User: The target is a MarR family transcriptional regulator from the Parcubacteria group: MNNLLSFFLLLAKADAIMTRRLSCHGLTFADFMILHYLNEAPEGKMRRIDLAESIGLTASSITRMLIPMEKIGLISRDVNERDARARYASLTPAGKNLLDDATETIKNKIEDMITDQQRNNIPELTKTLSSIIH
The starting design is a 73-residue minibinder: SRLTIREIITRIIDKIIRIPELERERRQNQQQEEELEGHMTEEQEEYFETEREALDDEIEQNEEQIARLRRQL

Backbone model:
């Protein structure tokens, strides 16, 4: 049990480390995840409730994060929405540019953190973690 | 992960109970805004609109989750 708890505490610490590294872009790691998942979606567009599920946060939390991002132009609400009940978020060109810069920052940080030997273990660790959380 | 029928029903009930609570919070938000009618700062206007939008999104999420859980029965 103590090792299991420590594992999840280290995951939270990893989030904090990445957030600190992204501060030069004005992003938390959660903000980065929003931009990342939107970029992976068809046309850079997702329902907000689907985005929340992908990240593991409540829909209300996602909405509170999206509104400041929209104000500075990183995402937009879908202005062509004919279904008033389905609310979306879309990645803007400015958001894509920031995501690209932030992705480079995160990749460089990861390369500094991981030895070649540890890198070989990452695929198995990723598979195990995915099975645990999903 | 596979849920038992009892776990599915419990989760459905929790979400059914949660929706009226969220609707009450939305009405309280609207009532509070009306009490400030005509004298809100831009920050207060944004706060009330943000909270209503967040509550609406949460209600939608609970409704979607209920629909998904019912399909598992």
């Amino acid at each position: 049990m103590n090792n299991l708890l420590s594992f999840f505490l280290l995951l939270a610490k990893a989030d904090a480390i990445m957030t600190r590294r992204l501060s030069c872009h004005g992003l938390t790691f959660a903000d980065f995840m929003i931009l990342h998942y939107l970029n992976e979606a068809p046309e850079g567009k997702m329902r907000r409730i689907d985005l929340a599920e992908s990240i593991g946060l409540t829909a209300s939390s996602i909405t509170r994060m999206l509104i400041p991002m929209e104000k500075i132009g990183l995402i937009s609400r879908d202005v062509n929405e004919r279904d008033a009940r389905a609310r979306y978020a879309s990645l803007t060109p400015a958001g894509k540019n920031l995501l690209d810069d932030a992705t480079e920052t995160i990749k460089n940080k990861i390369e500094d953190m991981i030895t070649d030997q540890q890198r070989n273990n990452i695929p198995e660790l990723t598979k195990t973690l995915s099975s645990i959380i999903h | 992960s596979r849920l038992t029928i009892r776990e599915i029903i419990t989760r459905i009930i929790d979400k059914i109970i949660r929706i009226p609570e969220l609707e009450r919070e939305r009405r309280q938000n609207q009532q509070q805004e009306e009490e400030l009618e005509g004298h809100m700062t831009e920050e207060q206007e944004e706060y009330f609109e943000t909270e209503r939008e967040a509550l609406d999104d949460e209600i939608e999420q609970n409704e979607e989750q209920i629909a998904r859980l019912r399909r598992q029965l």
Where do they meet?

Reply: The binder's second helix lies across a basic site. Its acidic side chains pair with the target's Arg47, Arg48, Arg64, Lys71, Arg77 and Arg87, while target Ile49, Ala59, Ser60, Thr63 and Ile67 provide packing surface. All structures and outcomes here are model predictions, untested by experiment.

User: What does the binder mutation A54M do?

Reply: It is expected to reduce affinity. Binder Ala54 nestles against target Ser60, Thr63 and Arg64. With methionine the model finds no reliable pose, perhaps because the longer side chain lacks room.

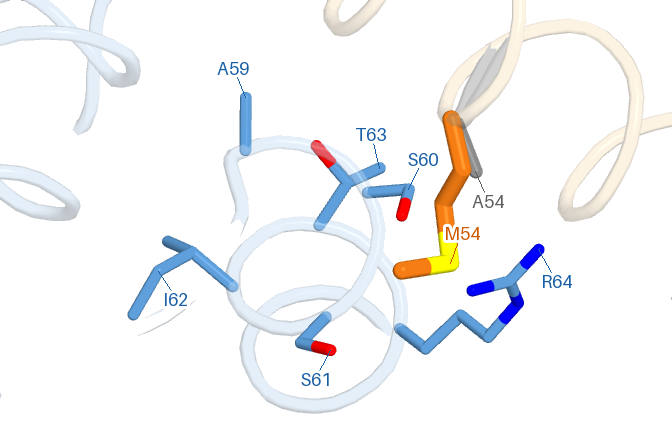
A54M overlaid on the baseline pose near target Ser60, Thr63 and Arg64, with the old side chain gray, the new orange and the target blue. Dashes in these pictures mark polar contacts in a single prediction; the text follows the consensus of the predictions, so the two can differ.

User: And E51Y/D57L?

Reply: This is a much poorer predicted binder. Binder Glu51 pairs with target Arg64, while binder Asp57 bridges target Arg48 and Arg87 and hydrogen-bonds to target Thr63. Both charges disappear and placement becomes uncertain, though neither mutation can be singled out.

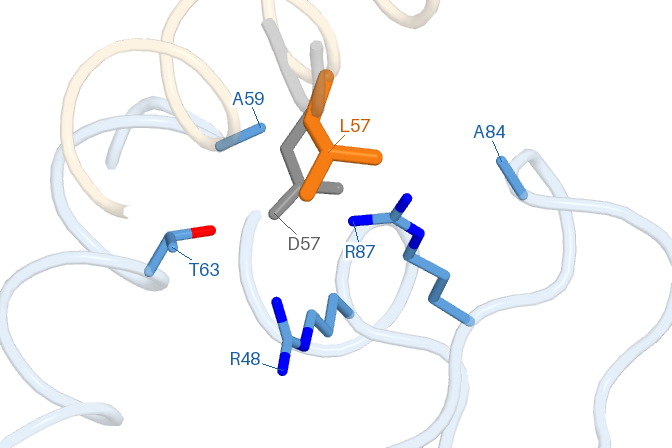
D57L beside target Arg48, Thr63 and Arg87.

User: What about D56E/D57M?

Reply: By the model, binding is far less likely. Binder Asp56 hydrogen-bonds to target Arg87 through backbone. Glutamate keeps its charge, whereas Met57 cannot replace aspartate's salt bridges, making it the likelier cause. No dependable pose emerges.

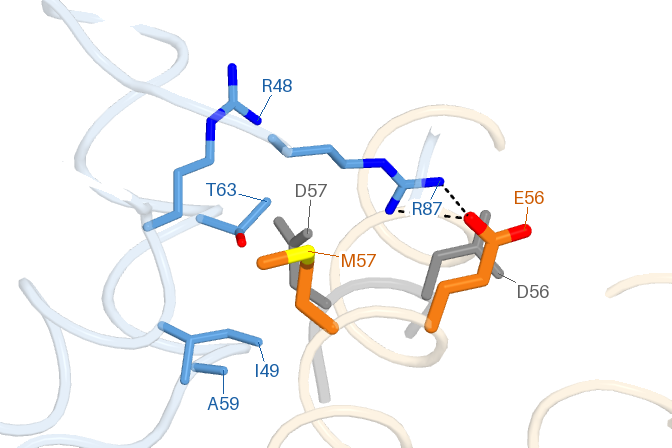
D56E/D57M near target Arg48, Thr63 and Arg87.

User: D57Q alone?

Reply: Affinity is expected to fall sharply, and the binder has no clear placement. Glutamine can hydrogen-bond but is neutral and longer, suggesting that the two target arginines need a compact, negatively charged partner.

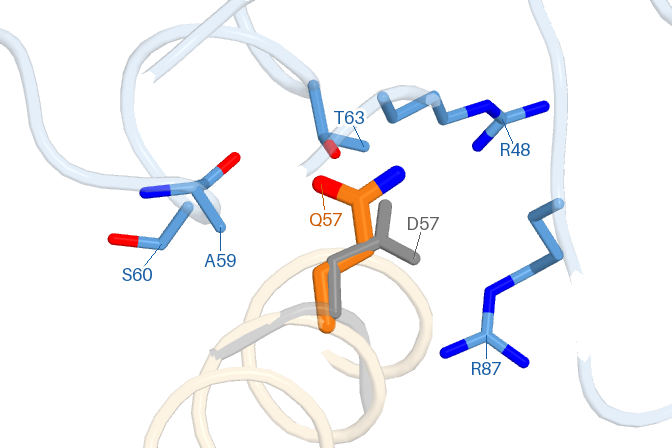
D57Q overlaid on the baseline pose near target Arg48, Thr63 and Arg87.

User: How does E51K/E53N/Q61L fare?

Reply: It is a far poorer predicted binder, without a trustworthy pose. Binder position 51 turns positive beside target Arg64, position 53 loses the charge that pairs with target Arg48 and Arg77, and position 61 loses the amide that hydrogen-bonds to target Ala59's backbone. Any could contribute.

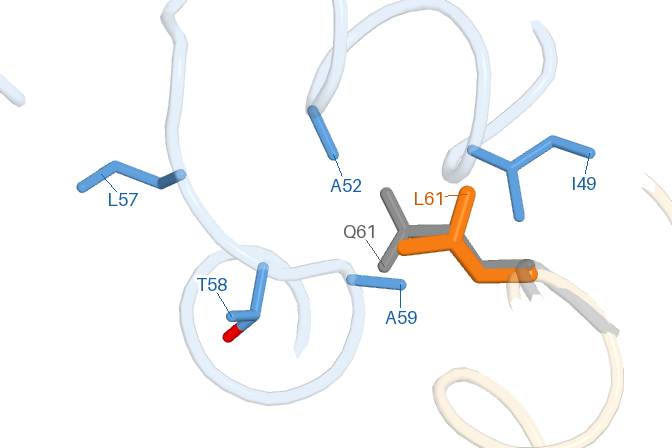
Q61L overlaid on the baseline pose near target Ile49 and Ala59.

User: What happens with E60L?

Reply: It is expected to enhance affinity greatly, and becomes the baseline. Binder Glu60 touches target Ile49 and pairs with target Arg87. Leucine gives up that salt bridge but packs against target Ile49, Arg85 and Ala86, so this patch seems to prefer a hydrophobic partner. Binder Asp56 swaps its backbone hydrogen bond for a salt bridge to target Arg87, plausibly compensating, and binder Glu53 gains packing against target Ile67 and Arg87.

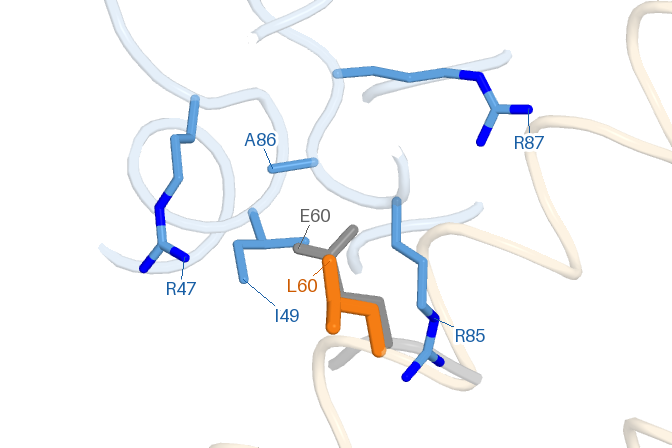
E60L among target Ile49, Arg85, Ala86 and Arg87.

User: And A54Q?

Reply: The model makes binding much less likely and cannot settle on a pose. Glutamine, like methionine, is long for alanine's spot against target Ser60, Thr63 and Arg64, which points to size more than polarity.

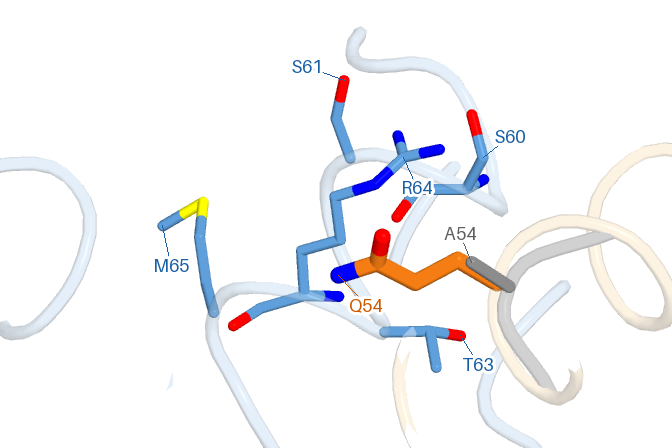
A54Q overlaid on the baseline pose near target Ser60, Thr63 and Arg64.

User: What about A54L/E58D/Q61D?

Reply: Predicted affinity drops steeply, and the placement is unreliable. Binder position 54 grows again, while the shorter aspartates may not reach the target Ala59 and Ser60 groups that binder Glu58 and Gln61 hydrogen-bond to. The effects cannot be separated.

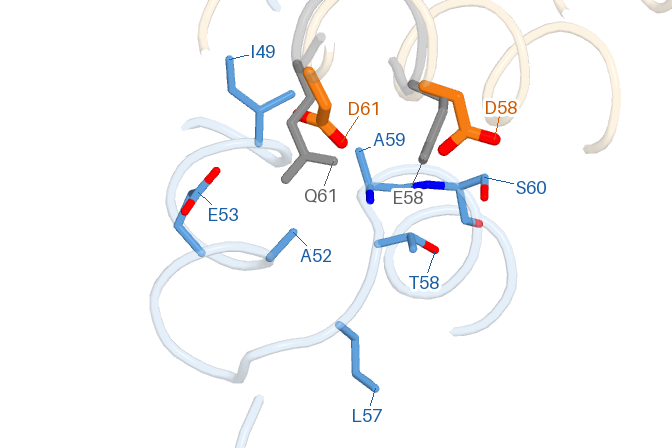
E58D and Q61D overlaid on the baseline pose near target Ile49, Ala59 and Ser60.

User: S1T/E58Q?

Reply: This too is a much poorer predicted binder. Binder Gln58 keeps the hydrogen bonds to target Ala59 and Ser60 but stops packing on the latter, and binder Leu60 loses target Ala86. Glutamate's charge may matter at this basic site. Binder Ser1 only grazes target His134, and threonine makes no lasting contact, but its effect is not isolated.

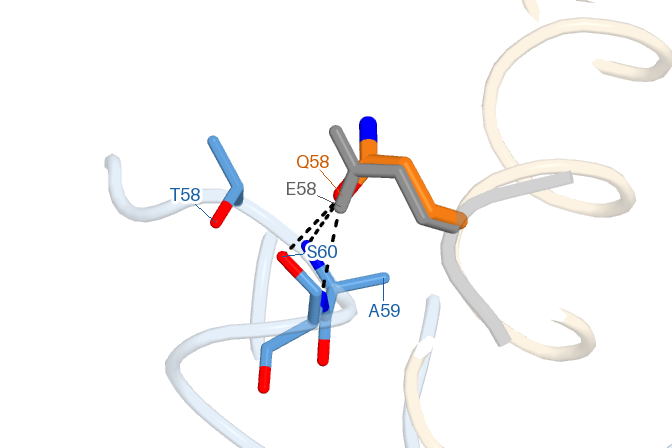
E58Q beside target Thr58, Ala59 and Ser60.

User: How about E51I/E58D/R68Y?

Reply: A large reduction in affinity is expected, with no credible pose. The binder loses the charges that pair Glu51 with target Arg64 and Arg68 with target Glu53, and its position 58 is shortened. All three are plausible causes.

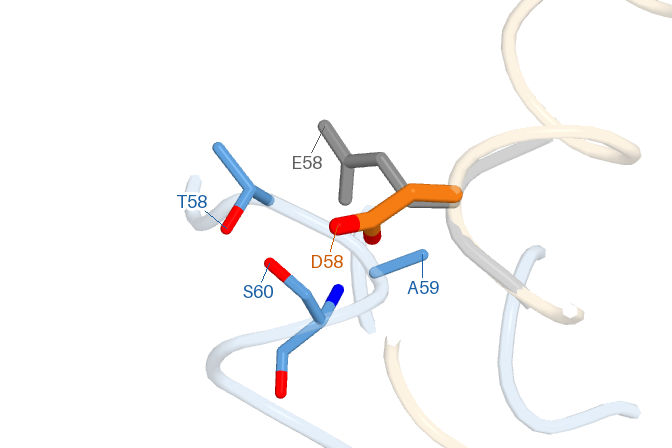
E58D overlaid on the baseline pose near target Thr58, Ala59 and Ser60.

User: What does I16K/E45R do?

Reply: It is a better predicted binder and becomes the baseline. Neither binder position, one in each helix, steadily touches the target before or after. Binder Glu46 even loses its packing on target Lys71, so the contacts do not explain the gain.

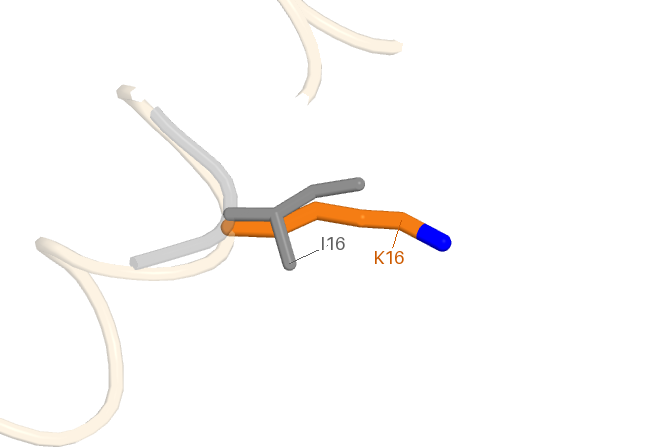
I16K, with no target residue close enough to draw.

User: And R11F/A54I/E64D?

Reply: By the model, it is far less likely to bind. Binder Ile54 retains alanine's partners, but binder Thr50 loses target Arg64 and binder Glu58 loses its hydrogen bonds to the target backbone, possibly from crowding. Binder Asp64 still pairs with target Arg47, yet lies near the like charges of target Asp50 and Glu53. Binder position 11 stays out of contact.

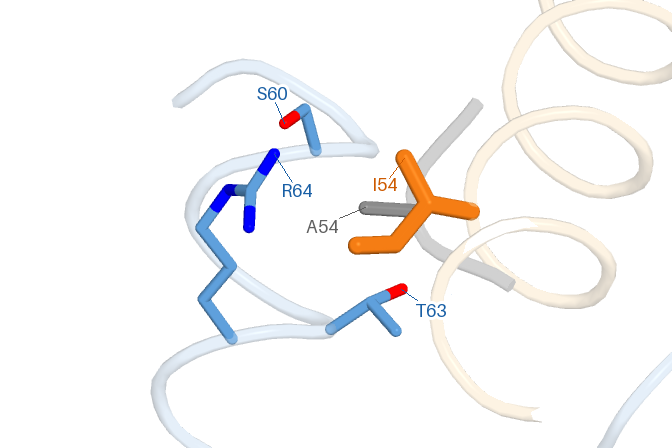
A54I against target Ser60, Thr63 and Arg64.

User: What about E53D/A54V/E58A?

Reply: Expected affinity is greatly reduced. Binder Asp53 pairs with target Arg77 and Arg87 but loses target Arg48. Binder Val54 keeps alanine's contacts, while binder Ala58 loses the hydrogen bonds and hardly reaches target Ser60. Packing also thins at binder Thr50, Leu60 and Gln61, so the cost may be shared.

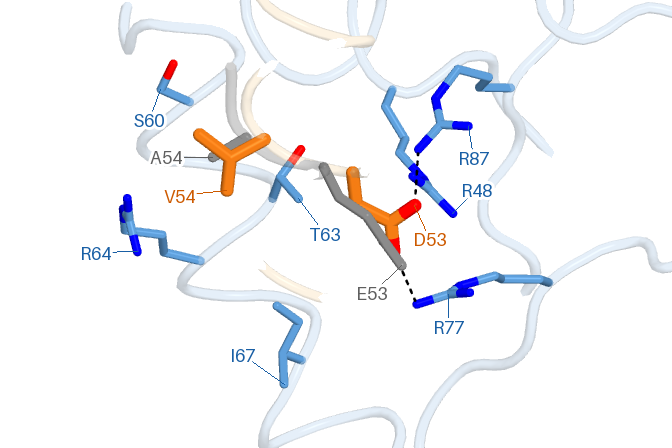
E53D and A54V near target Arg48, Thr63, Arg64, Arg77 and Arg87.

User: How does P20A/D56E/Q72L fare?

Reply: It is expected to enhance affinity, and becomes the baseline. Binder Glu56 keeps the salt bridge to target Arg87, and binder positions 20 and 72 make no steady contact. Binder Glu58 loses its hydrogen bonds to the target backbone, so those appear dispensable. Replacing proline might steady the first helix, but the contacts offer no explanation and no single mutation earns the credit.

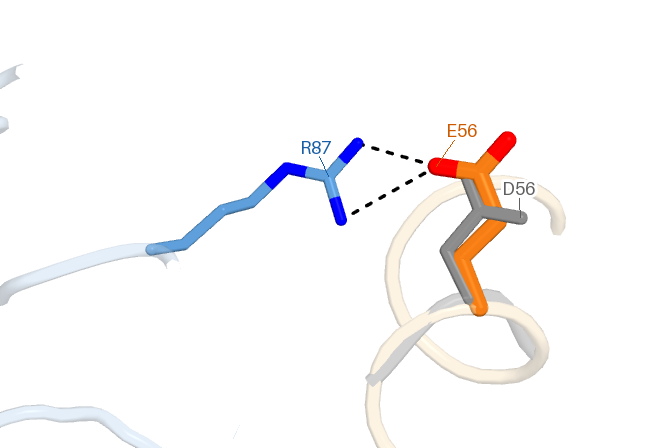
D56E beside target Arg87.

User: L36E/H39Q?

Reply: Predicted affinity is about unchanged, so the baseline stays. These binder positions, in the first helix and the connecting loop, have no lasting target contact in either form.

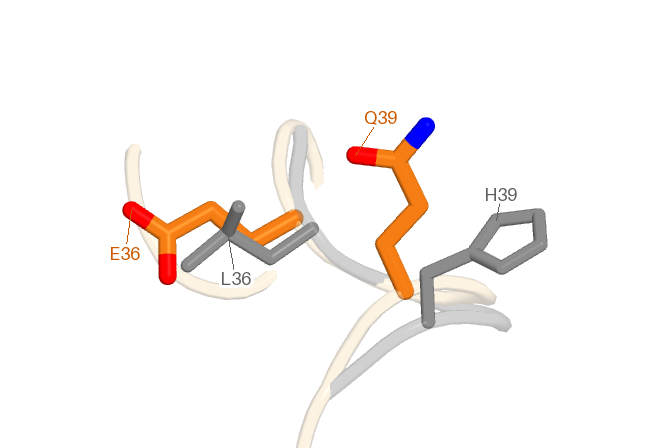
L36E/H39Q, with no target residue close enough to draw.

User: What happens with D57R/E58Y/L60F?

Reply: Binding becomes much less likely, by the model, and the pose is unresolved. Binder Arg57 would face target Arg48 and Arg87, probably repelling them. Aromatic rings also replace binder Glu58 at target Ser60 and binder Leu60 at target Ile49, but their own effects are unknown.

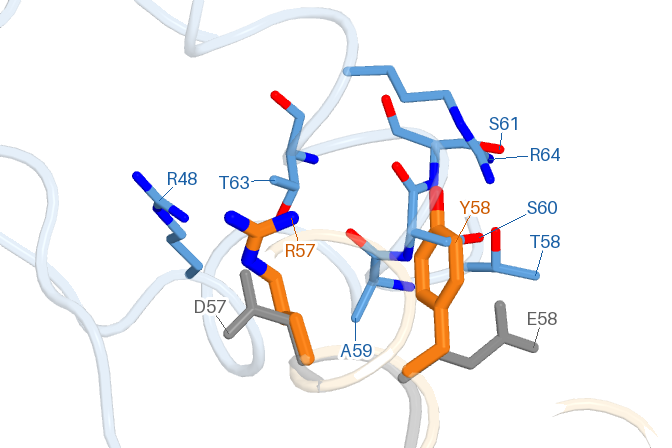
D57R and E58Y overlaid on the baseline pose near target Arg48, Ser60 and Thr63.

User: And T50E/E51R/Q61E?

Reply: It is a far poorer predicted binder, with no convincing placement. Binder Thr50, which packs on target Arg64 and Ile67, becomes charged, and position 51 turns positive beside that arginine. Binder Glu61 cannot donate a hydrogen bond to target Ala59's backbone as glutamine can. Each may play a part.

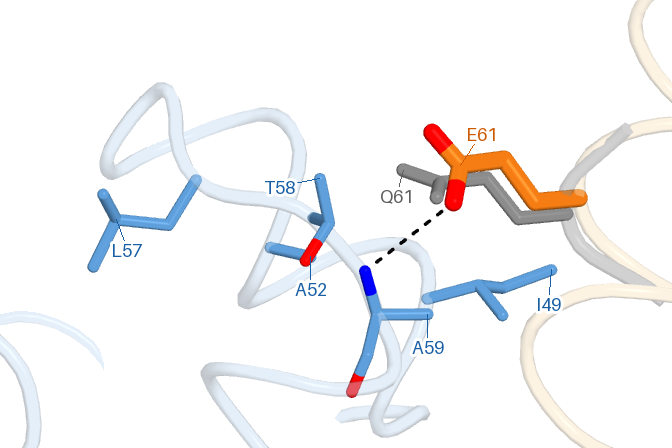
Q61E overlaid on the baseline pose near target Ile49 and Ala59.

User: Which design is best overall?

Reply: The baseline carrying I16K/P20A/E45R/D56E/E60L/Q72L, a much better predicted binder than the start, with a confidently modelled interface: SRLTIREIITRIIDKKIRIAELERERRQNQQQEEELEGHMTEEQREYFETEREALEDEILQNEEQIARLRRLL

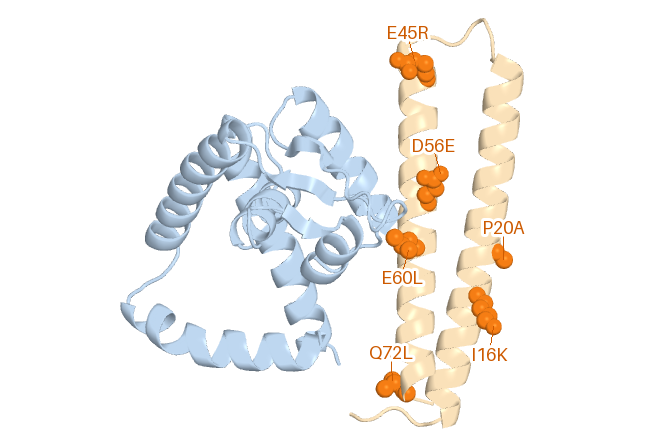
The final complex, with the target pale blue, the binder pale orange and the changed side chains as orange spheres.

User: What does this target want from a binder?

Reply: The predictions favor an acidic helix face with one well-placed hydrophobic residue. Single mutations give the clearest evidence: binder Asp57 between target Arg48 and Arg87, a small Ala54 against target Ser60, Thr63 and Arg64, and Leu60 on target Ile49, Arg85 and Ala86.

With less certainty, they favor keeping binder Glu51 for target Arg64, Glu53 for target Arg48 and Arg77, an acid at 56 for target Arg87, Glu58 for target Ser60 and Gln61 for target Ala59. Binder Thr50 adds packing, and binder Glu46, Glu63, Glu64 and Arg68 add outer salt bridges. The predictions argue against enlarging binder position 54, removing the charge at 57, shortening 58, or pointing positive side chains at the target's arginines.